Nanobody edits against a DUF1330 domain-containing protein

The target, a DUF1330 domain-containing protein from Pleosporales: MPCLPINYTALAEASKSFDPTTPIYMLNLLKYRPQATYLPEHAALAGEPCTGPDAWHRYVTALGPLLPTGAARFFVGNVVAEAVVPKGESWDVVGINVYPSLDAFRKMVESRQYQEGAMPHRLAALEDFRLVVLDKLEF

The starting nanobody binder, numbered sequentially along its chain: QVQLAESGGGLVQPGGSLRLSCSASGGSSKIFSMGWYRQAPGKQRELVASIELDESGTTNYADSVKGRFTISRDNVEKRVYLEMNNLKPEDTAVYYCNAETRDWFYWGQGTQVTVSS

All structures and binding outcomes here are computational predictions, and none has been measured.

1. Asp103→Leu, in the binder's CDR3, is predicted to be a large step back from the starting design, which serves as the template until a mutant betters it. Asp103 forms a salt bridge and a backbone hydrogen bond with Arg73, on a strand of the target. With leucine there, the complex cannot be modelled reliably. The likely cost is leaving the arginine without an acidic partner.

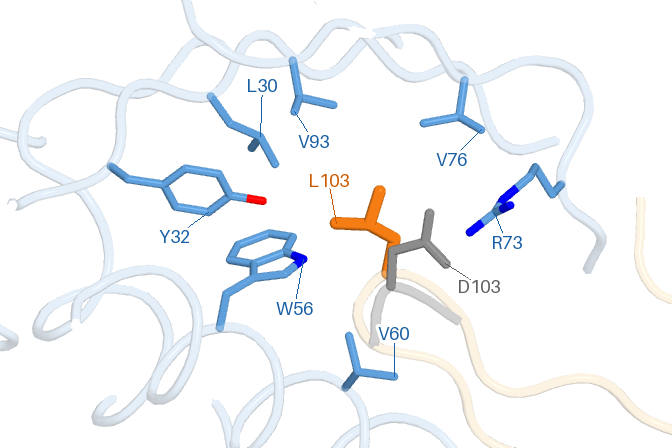
Asp103→Leu near target Trp56, Val60 and Arg73, with the old side chain in gray, the new one in orange and target residues in blue. The close-ups each come from a single predicted structure, whose polar contacts are dashed; the description keeps to bonds found in a majority of the models.

2. With Arg102→Phe and Trp104→His in CDR3, the binder's predicted hold loosens sharply. Arg102 only grazes the target helix from Pro53 to Val60, whereas Trp104 lies against target Leu67, Ala72, Arg73 and Asn97. The mutant has no dependable placement. A smaller, more polar histidine probably cannot cover the surface that the indole does, though either edit could be responsible.

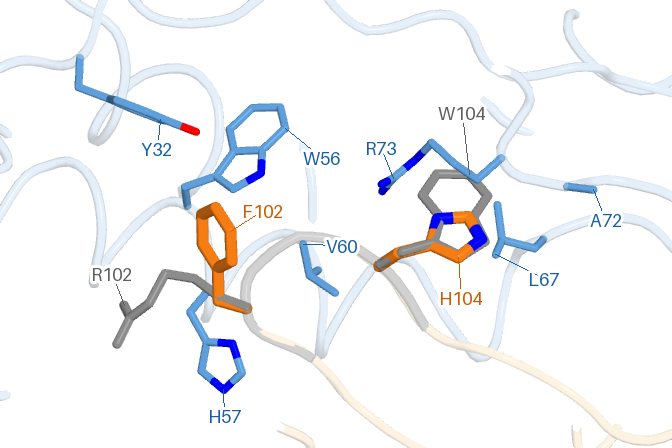
Arg102→Phe and Trp104→His, laid onto the template's pose, near target His57, Leu67, Ala72 and Arg73.

3. Bearing Phe32→Leu in CDR1 and Asp103→Leu, the binder is expected to bind much less strongly. Phe32 rests against target His57 in the template, but the mutant's contacts are too uncertain to read. Asp103→Leu did comparable damage alone, so there is no need to blame position 32.

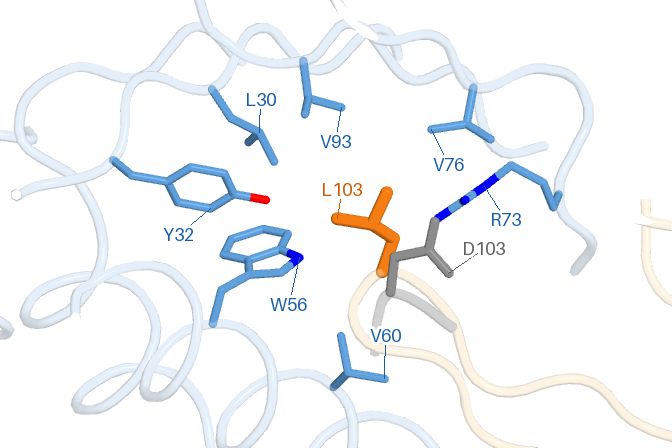
Asp103→Leu, with target Leu30, Trp56, Arg73 and Val93.

4. Phe32→Leu with Glu55→Gly in CDR2 amounts to no real predicted change from the template. Leucine meets target His57 as phenylalanine did, suggesting that this contact does not need an aromatic ring. Neither residue at binder position 55 engages the target consistently. The binder's Gln1 picks up a contact with target Arg73, to no evident benefit, and the template stays as it is.

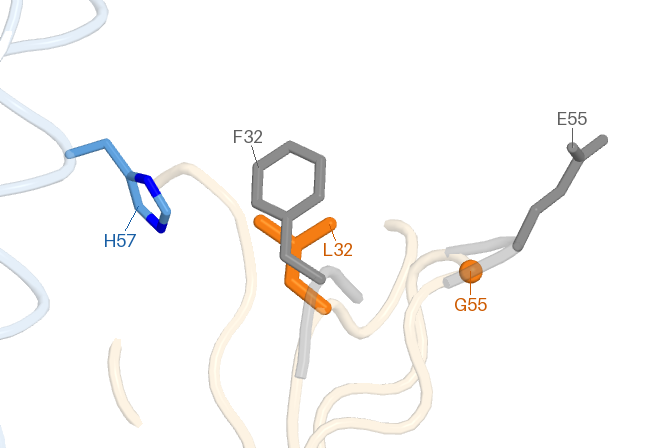
Phe32→Leu and Glu55→Gly, with target His57.

5. Once Arg102→Lys and Phe105→Asp are present in CDR3, the modelled grip weakens greatly, and no convincing arrangement of the complex emerges. Lysine keeps the charge at a lightly engaged position. The more drastic edit replaces Phe105, whose ring lies over Gly64 and Pro65 of the target. That helical surface offers little to offset burying a carboxylate, which makes Asp105 the likelier culprit, although the edits are not separated.

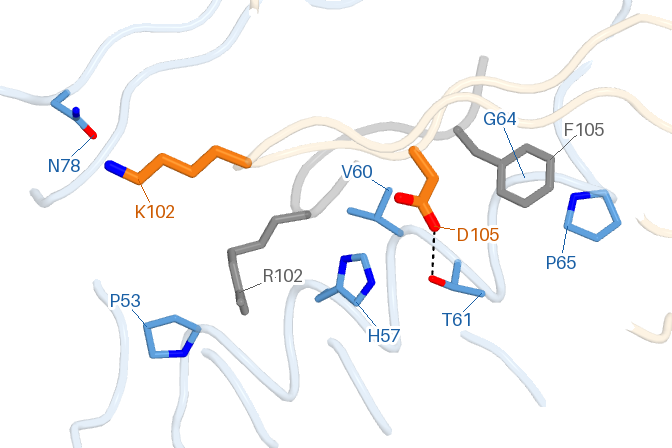
Arg102→Lys and Phe105→Asp, with target Pro53, His57, Gly64 and Pro65.

6. Carrying Asp103→Tyr and Trp104→Leu, the binder is predicted to bind far more weakly. The pair removes both the salt bridge to target Arg73 and the indole lying beside it, and the mutant's position on the target becomes uncertain. Leucine is hydrophobic but lacks tryptophan's broad, flat face. That may matter, but the lost charge could explain the result by itself.

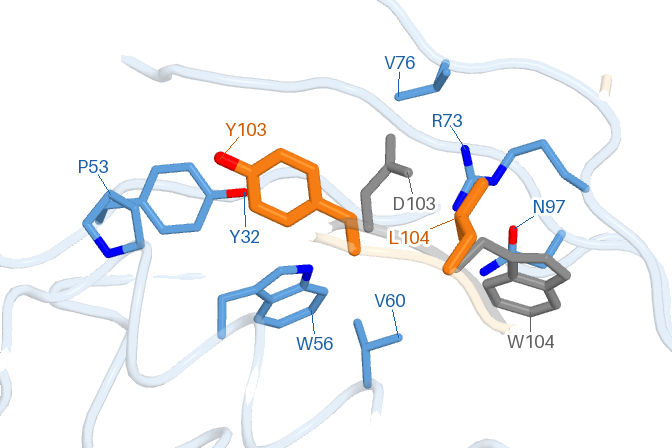
Asp103→Tyr and Trp104→Leu, laid onto the template's pose, near target Trp56, Arg73 and Asn97.

7. Arg102→Ser with Tyr106→Phe, both in CDR3, is a predicted regression, though a milder one than the earlier losses. Arg102 brushes the target helix and Tyr106 brushes target Arg73, and the mutant yields no trustworthy model. Such light contacts do not explain the result well. Serine does give up a long, positive side chain near the target's acidic Asp54, which could matter more than a lost hydroxyl.

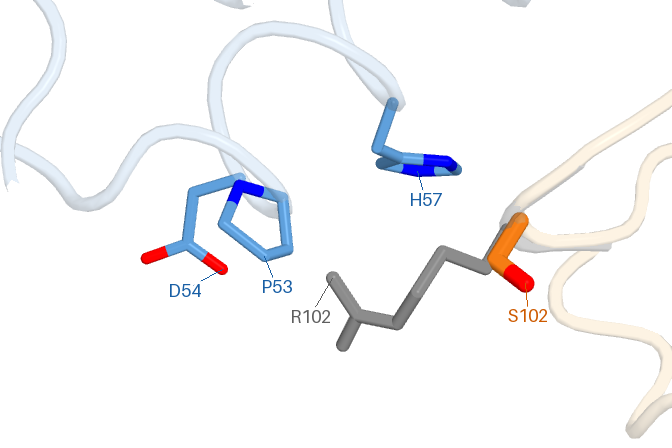
Arg102→Ser, with target Pro53, Asp54 and His57.

8. Given Thr101→Asp and Asp103→Leu in CDR3, the predicted hold tightens. Thr101 only skimmed target His57 and Val60, but Asp101 makes a salt bridge with Arg73. Leu103 sits loosely among target Tyr32, Trp56, Val60, Arg73, Val76 and Val93, a mostly nonpolar group. Comparison with mutant 1 shows that Asp101 rescues the leucine design. Apparently Arg73 needs an acid nearby, and supplying it from position 101 frees 103 for a hydrophobic residue. This mutant becomes the template.

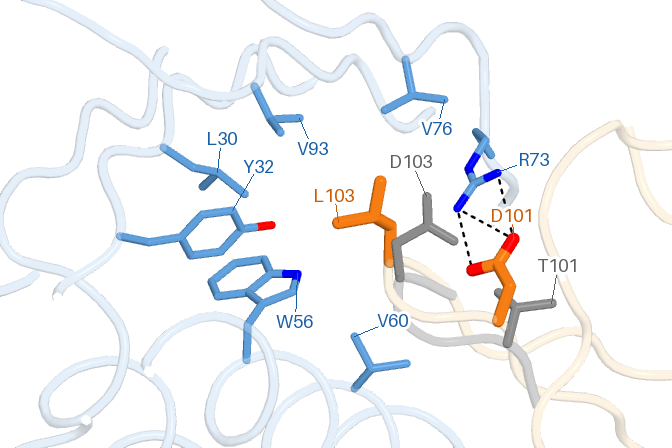
Thr101→Asp and Asp103→Leu, with target Tyr32, Trp56, Arg73, Val76 and Val93.

9. With the Glu100→Leu and Asp101→Gly substitutions in CDR3, the binder is computed to bind much less strongly. Glu100 hydrogen-bonds to target His57 and Thr61, and Asp101 supplies the bridge to Arg73. Without them, no credible docked structure is found. The edits come together, but leaving neither 101 nor 103 acidic recalls mutant 1, and glycine may also make the loop floppier.

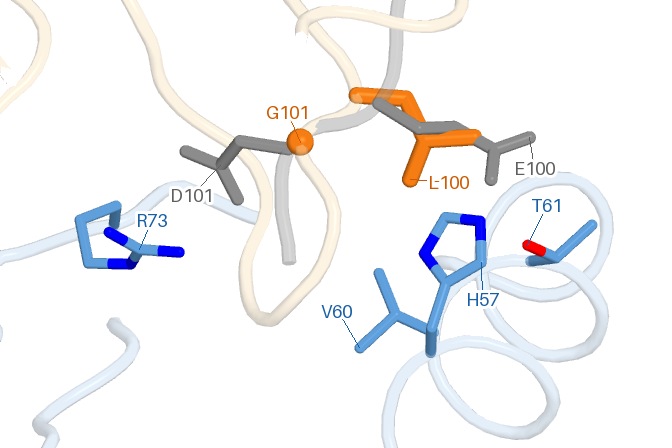
Glu100→Leu and Asp101→Gly, with target His57, Thr61 and Arg73.

10. Glu100→Ile alone is about level with the template in the prediction. Isoleucine cannot make the hydrogen bonds to target His57 and Thr61, but it lies against both residues, while the binder's Phe32 loses its contact with His57. Nonpolar contact seems able to stand in for those bonds, which points toward Asp101→Gly as the main trouble in mutant 9. The template keeps Glu100.

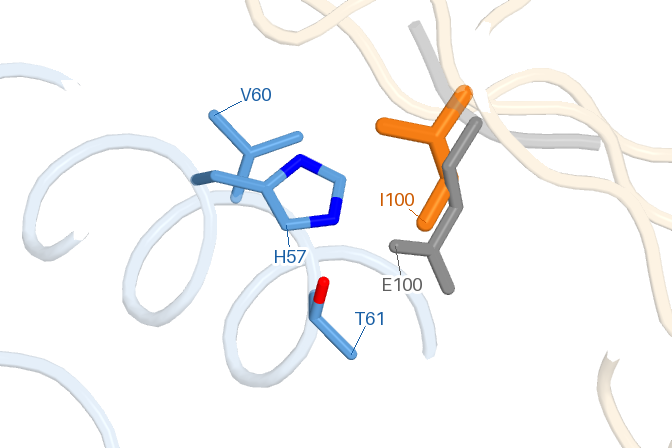
Glu100→Ile, with target His57, Val60 and Thr61.

11. With Ser29→Leu in CDR1 and Glu55→Gly in place, the binder's hold is expected to tighten. Binder position 29 makes only glancing contact with target Arg73, as serine or leucine, and position 55 still has no lasting contact. The interface therefore does not explain the gain, and neither edit can claim it alone. Both enter the template.

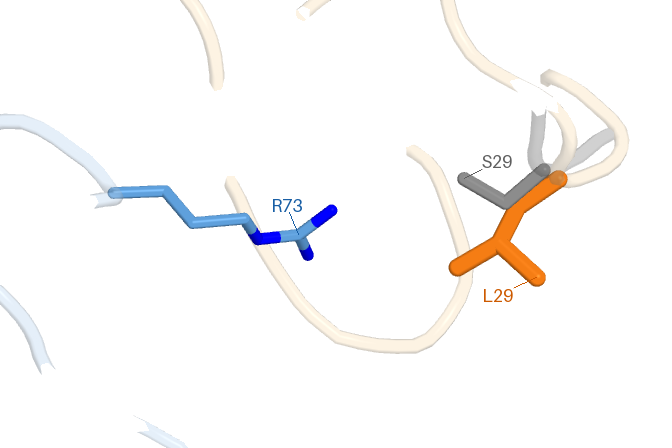
Ser29→Leu, with target Arg73.

12. Bearing Phe32→Leu, the binder is predicted to bind more strongly, and the edit joins the template. Both side chains lie against target His57, so there is no new contact to credit. The same edit, paired with Glu55→Gly, made no difference in mutant 4. Perhaps the smaller side chain fits better now that positions 29, 101 and 103 have changed.

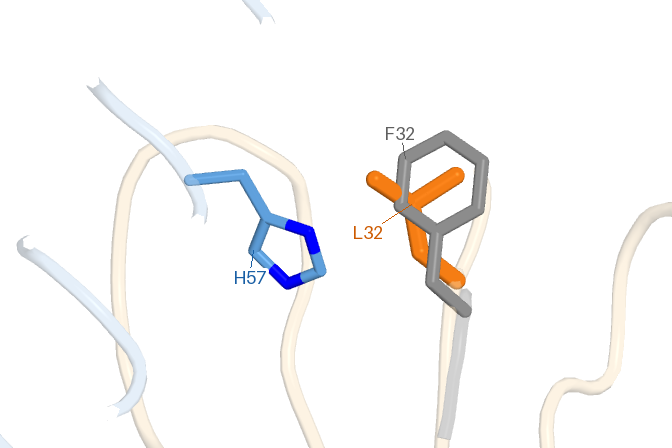
Phe32→Leu, with target His57.

13. Ser33→Thr in CDR1 brings essentially no predicted change. Serine and threonine each just reach target His57, so the extra methyl group appears to find little to cover. A hydrogen bond that the template now makes between binder Arg102 and target Asn78 disappears at no apparent cost. Ser33 stays.

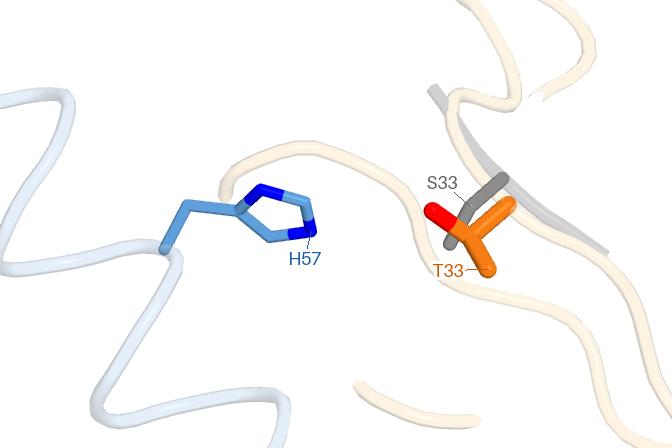
Ser33→Thr, with target His57.

14. With Glu52→Lys in CDR2, the modelled grip holds about steady. Neither side chain keeps contact with the target, which probably explains why a full charge reversal matters so little. Elsewhere, binder Arg102 lets go of target Asn78, and binder Leu103 of target Val93. The edit is not kept.

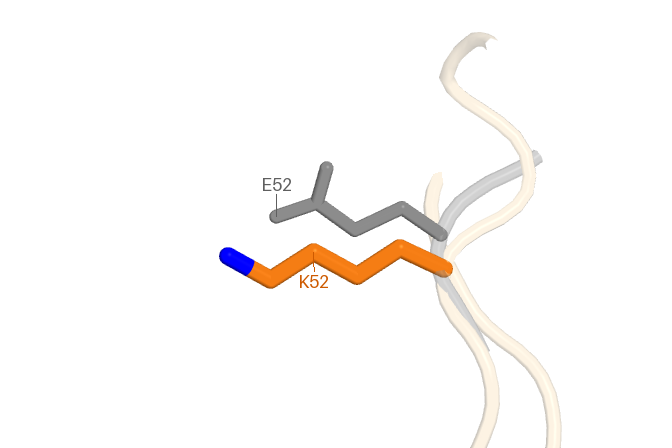
Glu52→Lys, with no target residue close enough to be drawn.

15. Carrying Ser33→Thr together with Gly57→Ser in CDR2, the binder is expected to bind about as strongly as the template. Thr33 again only brushes target His57, and the binder's own position 57 stays clear of the target with either residue. Neither edit adds to the interface, and neither is carried forward.

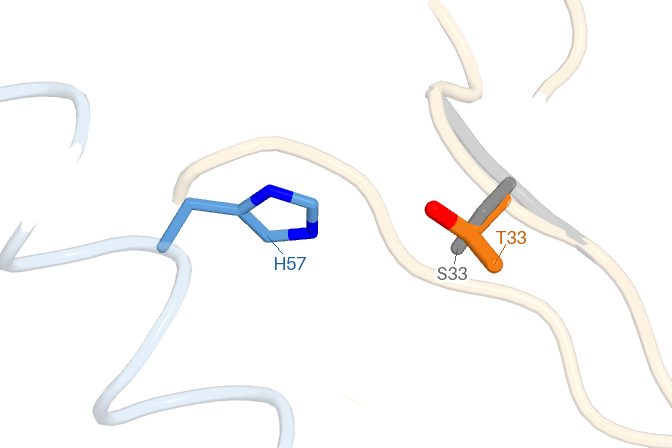
Ser33→Thr, with target His57.

16. Gly57→Ser by itself also comes out roughly even with the template in the prediction. Like the glycine, the serine forms no persistent contact with the target. With mutant 13, this suggests that the two edits in mutant 15 are each neutral and are not cancelling one another. Gly57 remains.

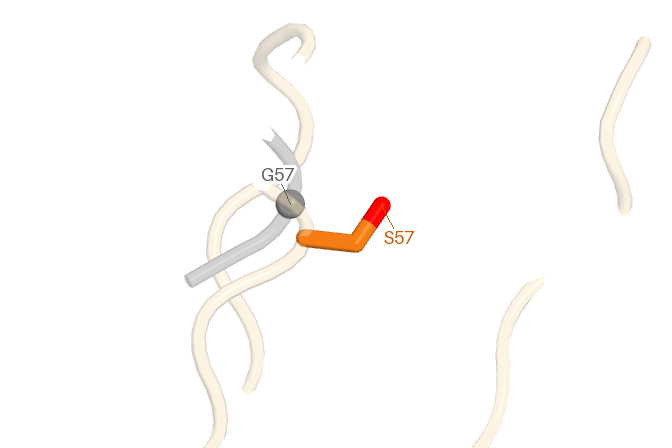
Gly57→Ser, with no target residue near enough to be shown.

17. With Leu103→Met and Tyr106→Phe, the predicted hold tightens. Leu103 had firm contact only with target Val93, whereas the longer, more flexible methionine settles against Leu30, Trp56, Val76 and Val93. Phe106 trades tyrosine's hydrogen bond to target Arg73 for nonpolar contact with it. Binder Arg102 leaves target Asn78 to lie against Pro53 and form a salt bridge with Asp54, and binder Phe105 gains contact with target Val60. Better filling of the hydrophobic patch is a plausible cause, but the edits are not tested apart. Both are kept, and the acceptance of Phe106 here casts more suspicion on Ser102 in mutant 7.

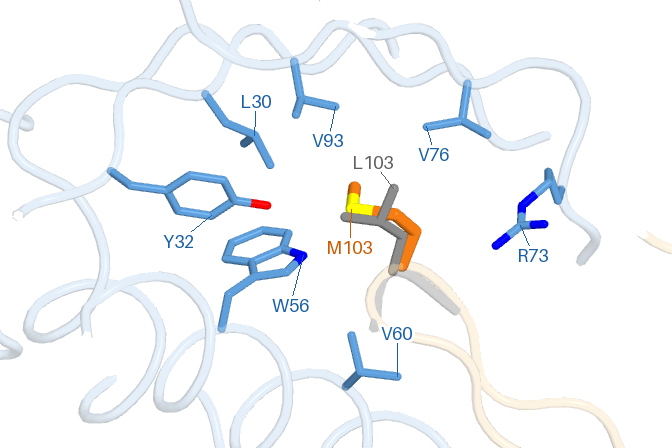
Leu103→Met, with target Leu30, Trp56, Val76 and Val93.

Mutant 17 is the best design overall, with a confidently modelled interface and far better predicted binding than the start. It carries Ser29→Leu, Phe32→Leu, Glu55→Gly, Thr101→Asp, Asp103→Met and Tyr106→Phe.

Its sequence: QVQLAESGGGLVQPGGSLRLSCSASGGSLKILSMGWYRQAPGKQRELVASIELDGSGTTNYADSVKGRFTISRDNVEKRVYLEMNNLKPEDTAVYYCNAEDRMWFFWGQGTQVTVSS

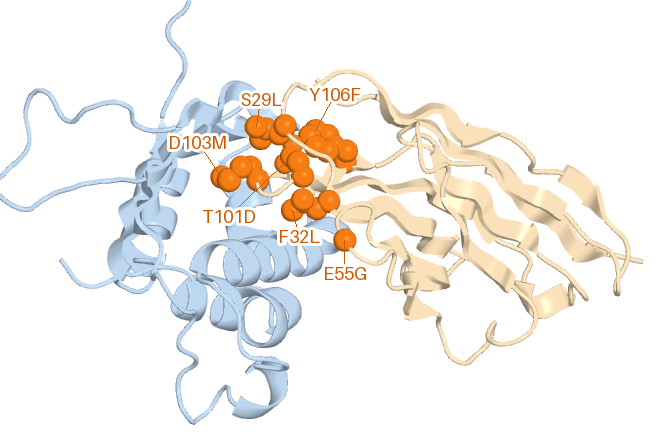
The final complex, with the target in pale blue, the binder in pale orange and the side chains that differ from the start as orange spheres.

The predictions favor a binder whose CDR3 does most of the work, starting with an acidic partner for target Arg73. Aspartate serves at either 101 or 103, but placing it at 101 lets a flexible hydrophobic residue such as Met103 reach the target's Leu30, Trp56, Val76 and Val93. Large aromatics follow it: Trp104 against target Leu67, Ala71, Ala72, Arg73 and Asn97, Phe105 along the target helix from Val60 to Pro65, and Phe106 against Arg73.

On that helix, the models favor binder Arg102 beside Pro53 and Asp54, and Leu32 against His57. Binder position 100, facing His57 and Thr61, accepts glutamate or isoleucine. The framework residues Tyr37 and Trp107 cover target Pro65 and Gly64 respectively, with Trp107 also hydrogen-bonding to the glycine's backbone, though neither was varied.

The clearest thing to avoid is leaving Arg73 without its acid. Replacing Arg102, shrinking Trp104 or putting a charge at 105 also accompanies predicted losses, although each was tried only alongside another edit. The edits tried at binder positions 33, 52 and 57, at or beyond the rim of the interface, offer no predicted gain.